# Nanobody substitutions against an FCP1 homology domain

The target is an FCP1 homology domain-containing protein from a viral metagenome, possibly just one domain of it.

Target sequence: MEAIVRSKHTGMTIYVDVDRTLCTFKHVNGRKTAIPNRDVIARVNKLYDDGNTIVIYTARGRTNGKGYKELTERQLEEWGVLYHSIDYDKPLWDLLIDDKVINVYHWMQGMELPDVNMETPNASQEL

Starting nanobody: QVQLVESGGGLVQAGGSLRLSCTASGYTGSFVRMAWYRQAPGKERELVAAISIGGYTYYADSVKGRFTISRDNTKNTVSLQMDSLKPEDTAVYYCNAIRLNRELSRQEQFWGQGTQVTVSS

This is the structural model for those sequences.
């Protein structure tokens, strides 16, 4: 049993993808249908409630036809996803290598979020 | 302009029940989520229960099976039925509502002023 105060992530800006992150896809009646990922949504909403800025970050502005904003915002509303803003212009890439990232499936399996609060950039203060 | 007004708080003995209600005014559209938070003195505010416009609910582990959230979308009202109350439930309870600003692609939060719930031993 832990007697230690639990670590909380707060005061961060967090970018969250939609497709294959907040939802998965299944074929229903021959149509590809987005299915909300309740575990990930709950985790993102907790980060929101803990005082982080949540930005939805999606390539749907590049991959979808007209009406992608309305579709995305309706889906996020129906799924109960909390966010501060949406960036529809996520670049298309096959793989991202970066230090400030977590694979959503590893997160679901118990990997902890990286500690990104150790940076001490003083450039603005030293100018 | 959007105002959230809570009601239904008070003093109750352990094991008792209360029903909180919160009504939004100054907005005729739908909220994407309505929720109840609570804060005890010296503690962090915590999410107690939430309900999305699609009807999906969330409950903190500490209240599952004892609390029930519901909403009336035609009146923009959210309610929290609190049964089997414990002294640990003592806190100020705050109503929260979130709407989508489609012009800005942003969600906006609104908070009530809070209602005190006190559960005596």
């Amino acid at each position: 049993m832990e007697a230690i105060v639990r670590s909380k992530h707060t005061g961060m800006t967090i970018y969250v993808d939609v497709d294959r992150t907040l939802c998965t896809f299944k074929h229903v009646n021959g149509r590809k249908t987005a299915i909300p990922n309740r575990d990930v949504i709950a985790r993102v909403n907790k980060l929101y409630d803990d005082g982080n800025t949540i930005v939805i970050y999606t390539a749907r502005g590049r991959t979808n036809g007209k009406g992608y904003k309305e579709l995305t915002e309706r889906q996020l509303e129906e799924w109960g996803v909390l966010y501060h803003s949406i960036d529809y212009d996520k670049p298309l890439w096959d793989l991202l290598i970066d230090d400030k990232v977590i694979n959503v499936y590893h997160w679901m399996q118990g990997m902890e979020l990286p500690d990104v609060n150790m940076e001490t950039p003083n450039a603005s203060q030293e100018l | 302009q959007v105002q959230l007004v809570e009601s239904g708080g008070g003093l109750v003995q352990a094991g008792g029940s209360l029903r909180l209600s919160c009504t939004a005014s100054g907005y005729t559209g739908s909220f994407v989520r309505m929720a109840w938070y609570r804060q005890a003195p010296g503690k962090e505010r915590e999410l107690v229960a939430a309900i999305s416009i699609g009807g999906y609910t969330y409950y903190a582990d500490s209240v599952k099976g004892r609390f029930t959230i519901s909403r009336d979308n035609t009146k923009n009202t959210v309610s929290l039925q609190m049964d089997s109350l414990k002294p640990e439930d003592t806190a100020v309870y705050y109503c929260n509502a979130i709407r989508l600003n489609r012009e800005l692609s942003r969600q906006e939060q609104f908070w009530g002023q809070g209602t005190q719930v006190t559960v005596s031993s």

The target's site spans helical residues such as Arg38, Asp49, Glu73, Glu77 and Glu78, and a loop from Gly80 to His84. Numbering is sequential along each chain, without an antibody scheme. All complexes here are modeled, and all binding outcomes are predictions rather than measurements.

Substitutions are in the nanobody, whose binding loops are CDR1, CDR2 and CDR3. Each mutant is built from and compared with the reference, the best design so far.

## What do Arg102Tyr and Arg106His do?

This CDR3 pair is expected to hurt. Arg102 forms a salt bridge with target Glu77, and Arg106 rests against target His84 and Ser85. The mutant cannot be placed reliably, perhaps because tyrosine lacks the charge for that bridge.

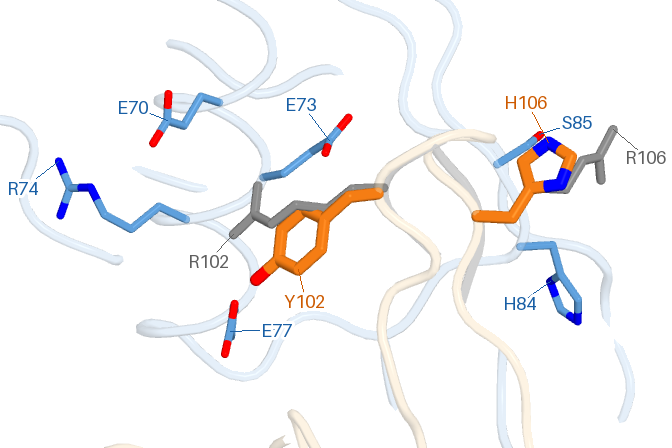
Arg102Tyr and Arg106His are overlaid on the earlier pose near target Glu77 and His84, with old side chains gray, new ones orange and target residues blue. In every panel, a dashed line is a polar contact in that particular model; the text follows the consensus of the predictions, so the two can differ.

## How do Ser52Arg and Ile53Arg fare?

Predicted binding stays about level, so the reference stands. In CDR2, Arg52 hydrogen-bonds to the backbone of target Glu77, and Arg53 turns a packing contact with that glutamate into a salt bridge. Nanobody Tyr56 loses its hold on target Arg38, however, which may offset the gains.

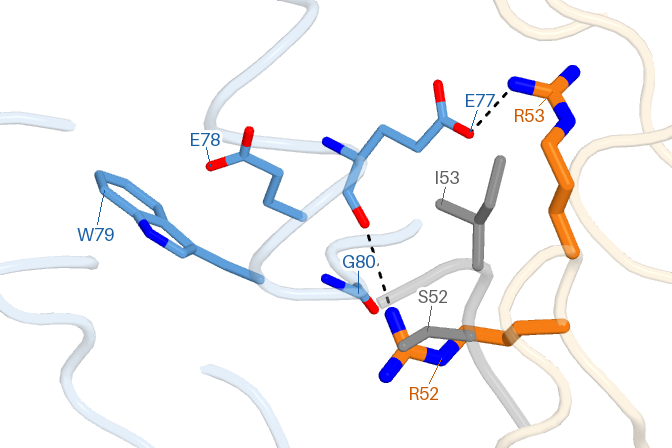
Ser52Arg and Ile53Arg appear beside target Glu77 and Gly80.

## What follows from Tyr56Phe and Arg106Asp?

They are expected to hurt, and the mutant's position is uncertain. Phenylalanine lacks the hydroxyl available to CDR2's Tyr56, which hydrogen-bonds to target Arg38. Aspartate brings negative charge toward an already acidic site. Either could be responsible.

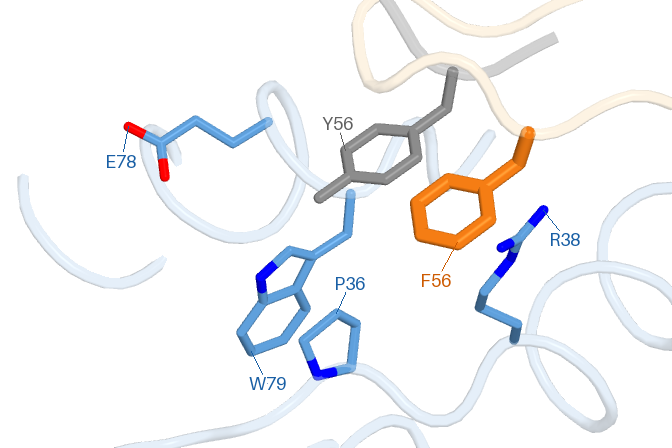
Tyr56Phe is shown with target Pro36 and Arg38.

## What about Arg33Thr with Tyr56Trp?

Expect this pair to hurt. Threonine cannot keep the salt bridge from CDR1's Arg33 to target Asp49, and tryptophan puts a larger ring beside target Arg38. Without a dependable model, the cause stays open.

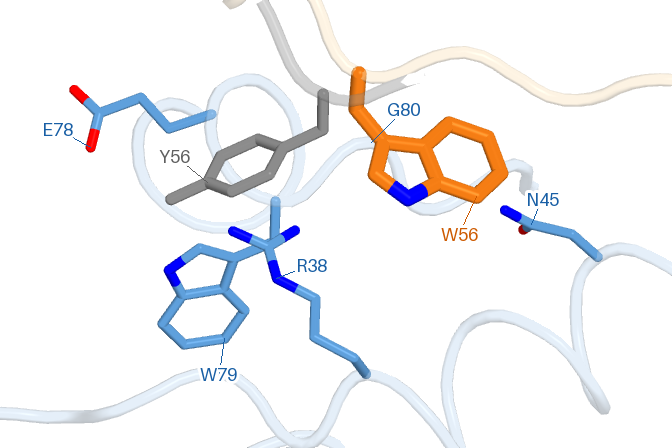
Tyr56Trp is drawn near target Arg38 and Trp79.

## How do Ile53Val, Tyr56Ser and Ser105Gln combine?

The trio is expected to hurt, and yields no trustworthy complex. Valine and serine offer less surface to target Glu77 and Arg38, respectively. In CDR3, glutamine lengthens a side chain already hydrogen-bonded to target Glu73.

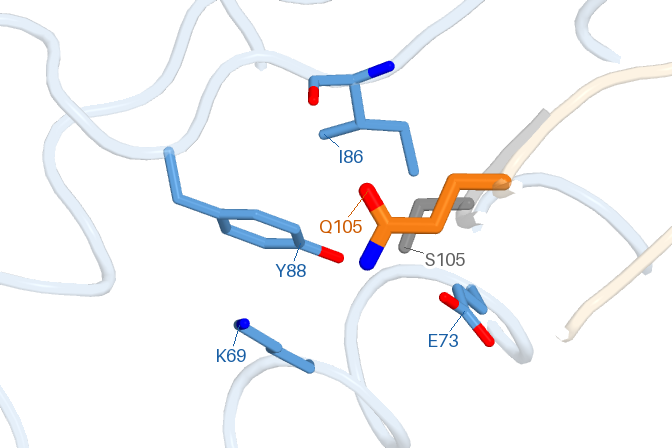
Ser105Gln appears near target Glu73 and Ile86.

## What comes of Arg33Asn and Ser105His?

They are expected to help greatly, and this mutant becomes the reference. Asn33 gives up the salt bridge to target Asp49 and only grazes the target, so that bridge appears dispensable. His105 keeps the hydrogen bond to target Glu73 and adds packing against it.

CDR2 also adjusts: Ser52 bonds to the backbone of target Glu78, while Tyr56 trades its hydrogen bond to target Arg38 for contact with Pro36 and Glu78. Better seating of this loop may explain the gain, though neither substitution can be credited alone.

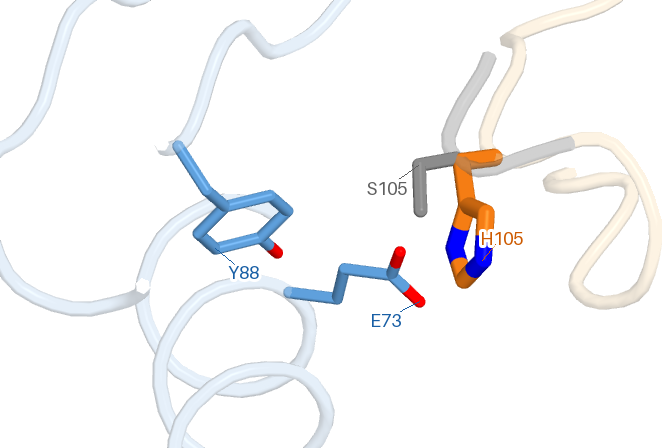
Ser105His is shown with target Glu73 and Tyr88.

## Where do Ser52Lys and Arg102Tyr lead?

Both together are expected to hurt badly, leaving no reliable pose. Lysine replaces the small serine bonded to target Glu78's backbone, and tyrosine again removes the charge paired with target Glu77.

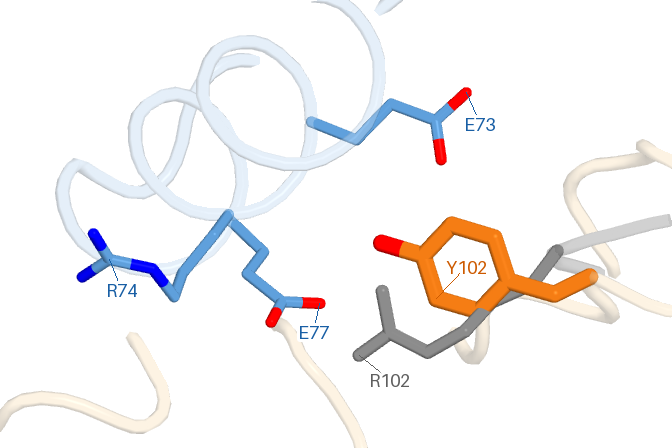
Arg102Tyr is overlaid on the earlier pose near target Glu73 and Glu77.

## What is the effect of Asn33His and Gly54Arg?

The mutant is expected to suffer greatly and cannot be placed with confidence. Asn33 only brushes target Gly80 and Leu82, and CDR2's Gly54 scarcely meets target Glu77 and Glu78. Such light contacts explain little, though larger side chains may crowd the interface.

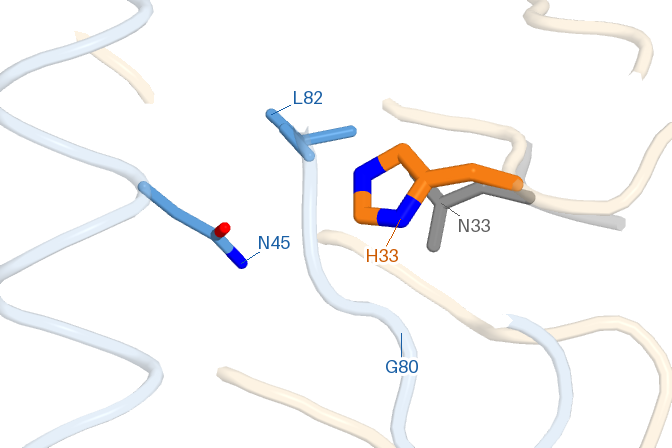
Asn33His is drawn beside target Gly80 and Leu82.

## How do Ser52Asn and Ile53His compare?

These substitutions are expected to hurt severely. They alter CDR2's hydrogen bond to target Glu78's backbone and its packing against Glu77. Both newcomers can form hydrogen bonds, but no convincing complex emerges, so polarity alone seems insufficient.

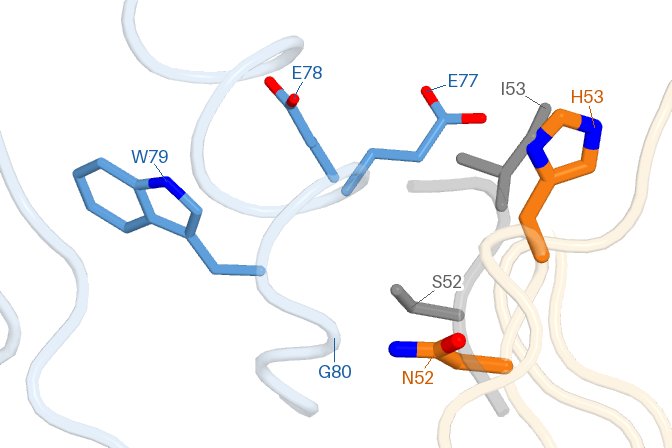
Ser52Asn and Ile53His appear near target Glu77 and Glu78.

## What happens with Gly54His and Gln107Asn?

They are expected to hurt a great deal, and the pose is uncertain. CDR3's Gln107 hydrogen-bonds to the backbone of target Val81 and Tyr83, which the shorter asparagine may not reach. Histidine also adds bulk beside target Glu78.

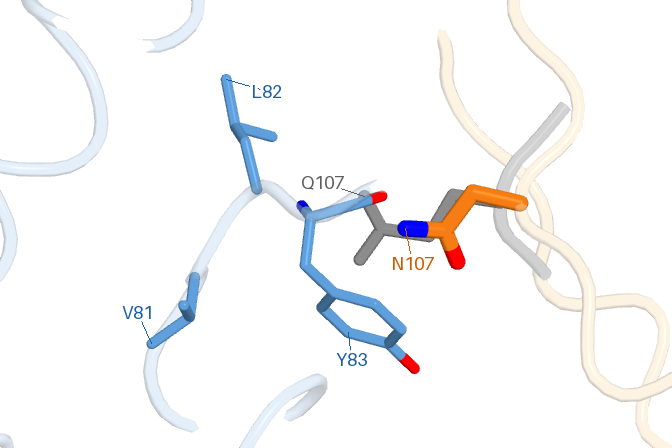
Gln107Asn is overlaid on the earlier pose beside target Val81, Leu82 and Tyr83.

## What do Val32Ala, Ile53Lys and Arg106Gln bring?

This set is expected to help and is carried forward as the reference. Lys53 keeps isoleucine's packing against target Glu77 and adds a salt bridge, while nanobody Gly54 gains a backbone-to-backbone hydrogen bond with target Glu78. CDR1's Ala32 still touches target Glu77, and position 106 remains marginal. Lysine is a plausible contributor, although the earlier Arg53 mutant made that bridge without a net gain.

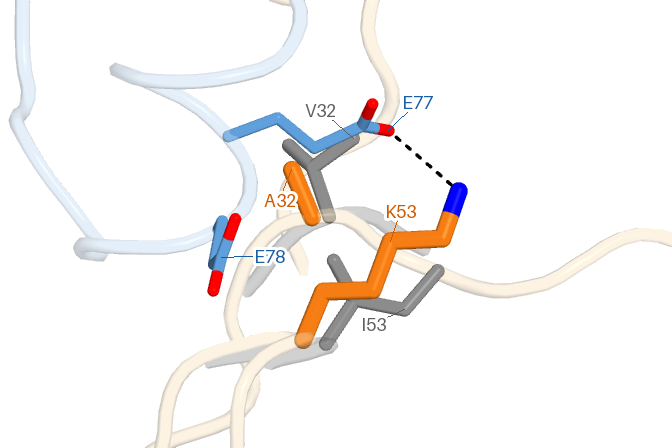
Ile53Lys and Val32Ala are shown with target Glu77 and Glu78.

## How does the nanobody take Lys53Asn and Tyr58Trp?

The pair is expected to hurt sharply. Asn53 loses the salt bridge to target Glu77. In CDR2, Tyr58 lay against target Arg38 and Ile41 and bonded to Trp79's backbone, whereas Trp58 rests on target Ala42. The nanobody shifts, and its Arg102 also loses Glu77, suggesting that these contacts depend on one another.

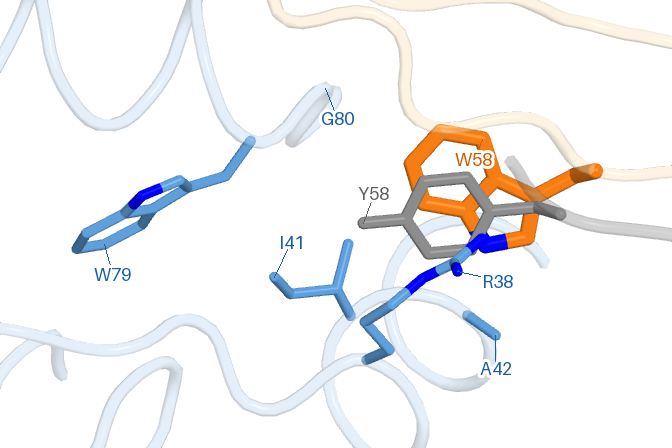
Lys53Asn's partner substitution, Tyr58Trp, is drawn near target Arg38, Ile41 and Ala42.

## What about Lys53Tyr, Gly54Tyr and Leu100Ile?

Expect them to hurt heavily, with no credible pose. The tyrosines remove a charge facing target Glu77 and may crowd the backbone contact with Glu78. Isoleucine reshapes the CDR3 side chain lying against target Glu73.

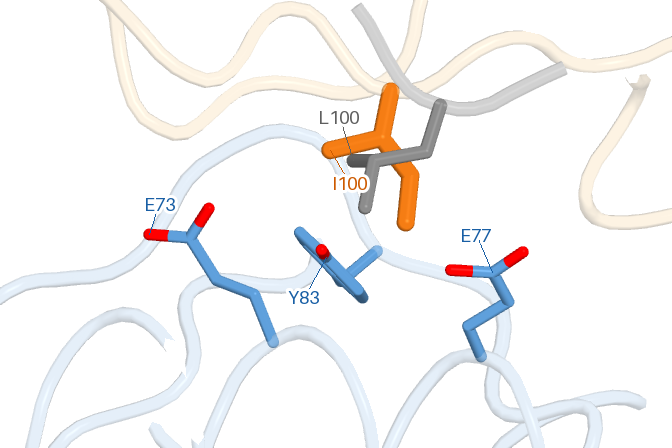
Leu100Ile appears near target Glu73 and Glu77.

## What results from Lys53Ile, Tyr56Asn and Leu100Lys?

This mutant is expected to fare far worse, and its placement is unclear. It loses Lys53's salt bridge and the ring lying against target Pro36, Arg38, Glu78 and Trp79. Any attraction between Lys100 and target Glu73 apparently cannot compensate.

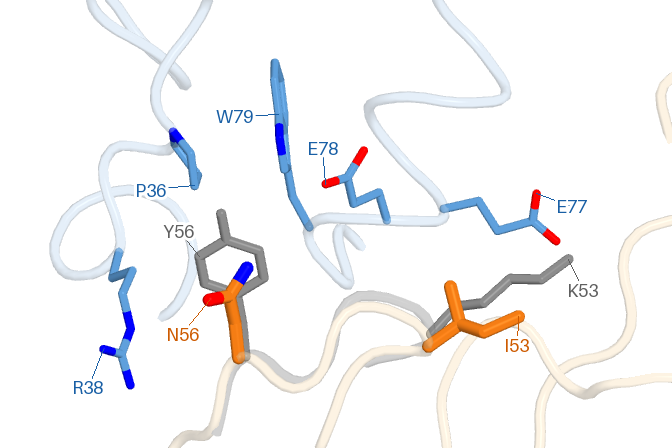
Tyr56Asn and Lys53Ile are overlaid on the earlier pose near target Arg38, Glu77 and Trp79.

## What do Lys53Ile, His105Ser and Gln106Arg do together?

Restoring these starting residues is expected to hurt greatly, and gives no dependable complex. Lysine's bridge to target Glu77 and histidine's ring against Glu73 both go. Each restored residue worked in an earlier reference, so its value probably depends on its neighbors.

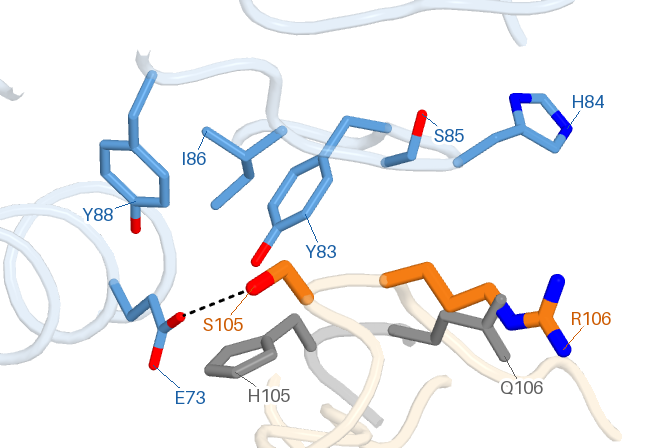
His105Ser and Gln106Arg are shown near target Glu73 and His84.

## How do Ser52Asp and Leu100Phe turn out?

They are expected to hurt markedly, leaving the pose unresolved. Aspartate replaces the serine bonded to target Glu78's backbone and may be repelled by the nearby glutamates. Phenylalanine could crowd target Glu73.

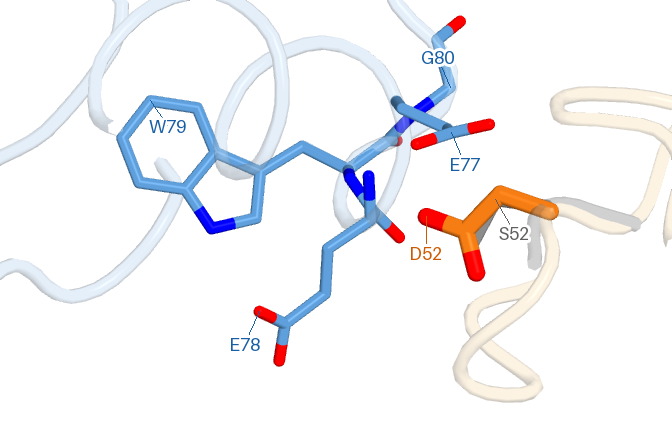
Ser52Asp is overlaid on the earlier pose near target Glu77 and Glu78.

## What follows from Leu100Pro and His105Ser?

The pair is expected to help, making this mutant the reference. Pro100 contacts target Glu77 instead of Glu73, which nanobody Arg102 now lies against. Ser105 retains the hydrogen bond to target Glu73 and touches Ile86, while nanobody Gln107 loses contact with target Leu82. Proline restricts the backbone and may steady CDR3, but its effect is not isolated.

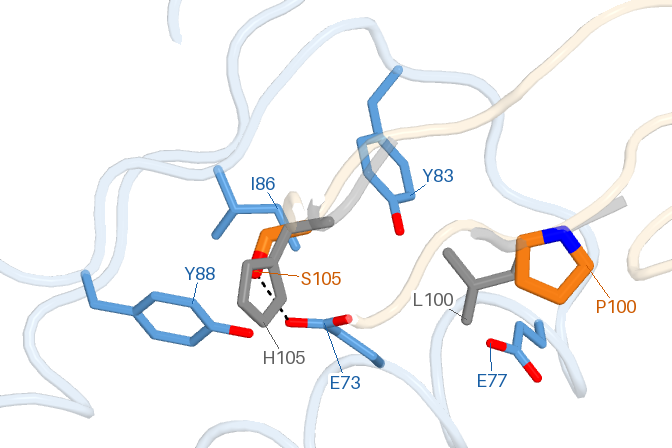
His105Ser and Leu100Pro appear with target Glu73, Glu77 and Ile86.

## What does this target want from a binder?

The best design carries Val32Ala, Arg33Asn, Ile53Lys, Leu100Pro and Arg106Gln. Its interface is modeled with confidence, and it is predicted to bind far better than the starting nanobody.

Final sequence: QVQLVESGGGLVQAGGSLRLSCTASGYTGSFANMAWYRQAPGKERELVAAISKGGYTYYADSVKGRFTISRDNTKNTVSLQMDSLKPEDTAVYYCNAIRPNRELSQQEQFWGQGTQVTVSS

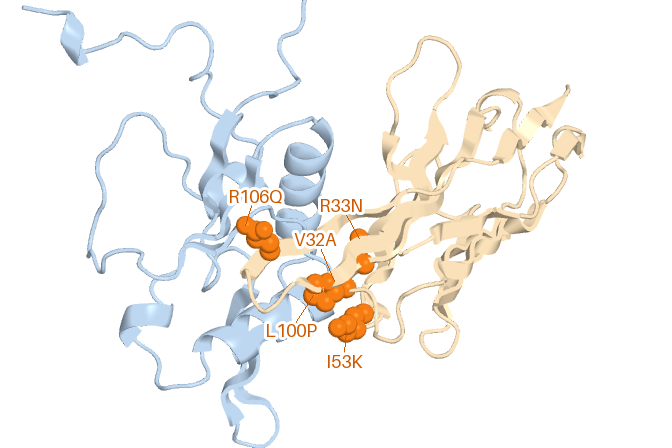
The final complex shows the target in pale blue and the nanobody in pale orange, with side chains that differ from the start as orange spheres.

The predictions favor positive nanobody side chains, Lys53 and Arg102, around target Glu77, with compact Ala32 and Pro100 alongside. They favor small Ser52 and Gly54 at target Glu78's backbone, and tyrosines at 56 and 58 against target Arg38 and its neighbors.

In CDR3, serine or histidine at 105 can bond to target Glu73, Gln107 reaches the target loop's backbone, and Ile98 meets target Leu82, as does CDR1's Asn33. Framework Tyr37 and Glu44 pair with target Asp49 and Lys8, respectively, but were never varied.

The predictions argue against bulk at nanobody position 54, negative charge near the target's glutamates, losing the charge at 53 or 102, shortening Gln107, and replacing either CDR2 tyrosine at 56 or 58. Because every mutant combines substitutions, these preferences remain inferences.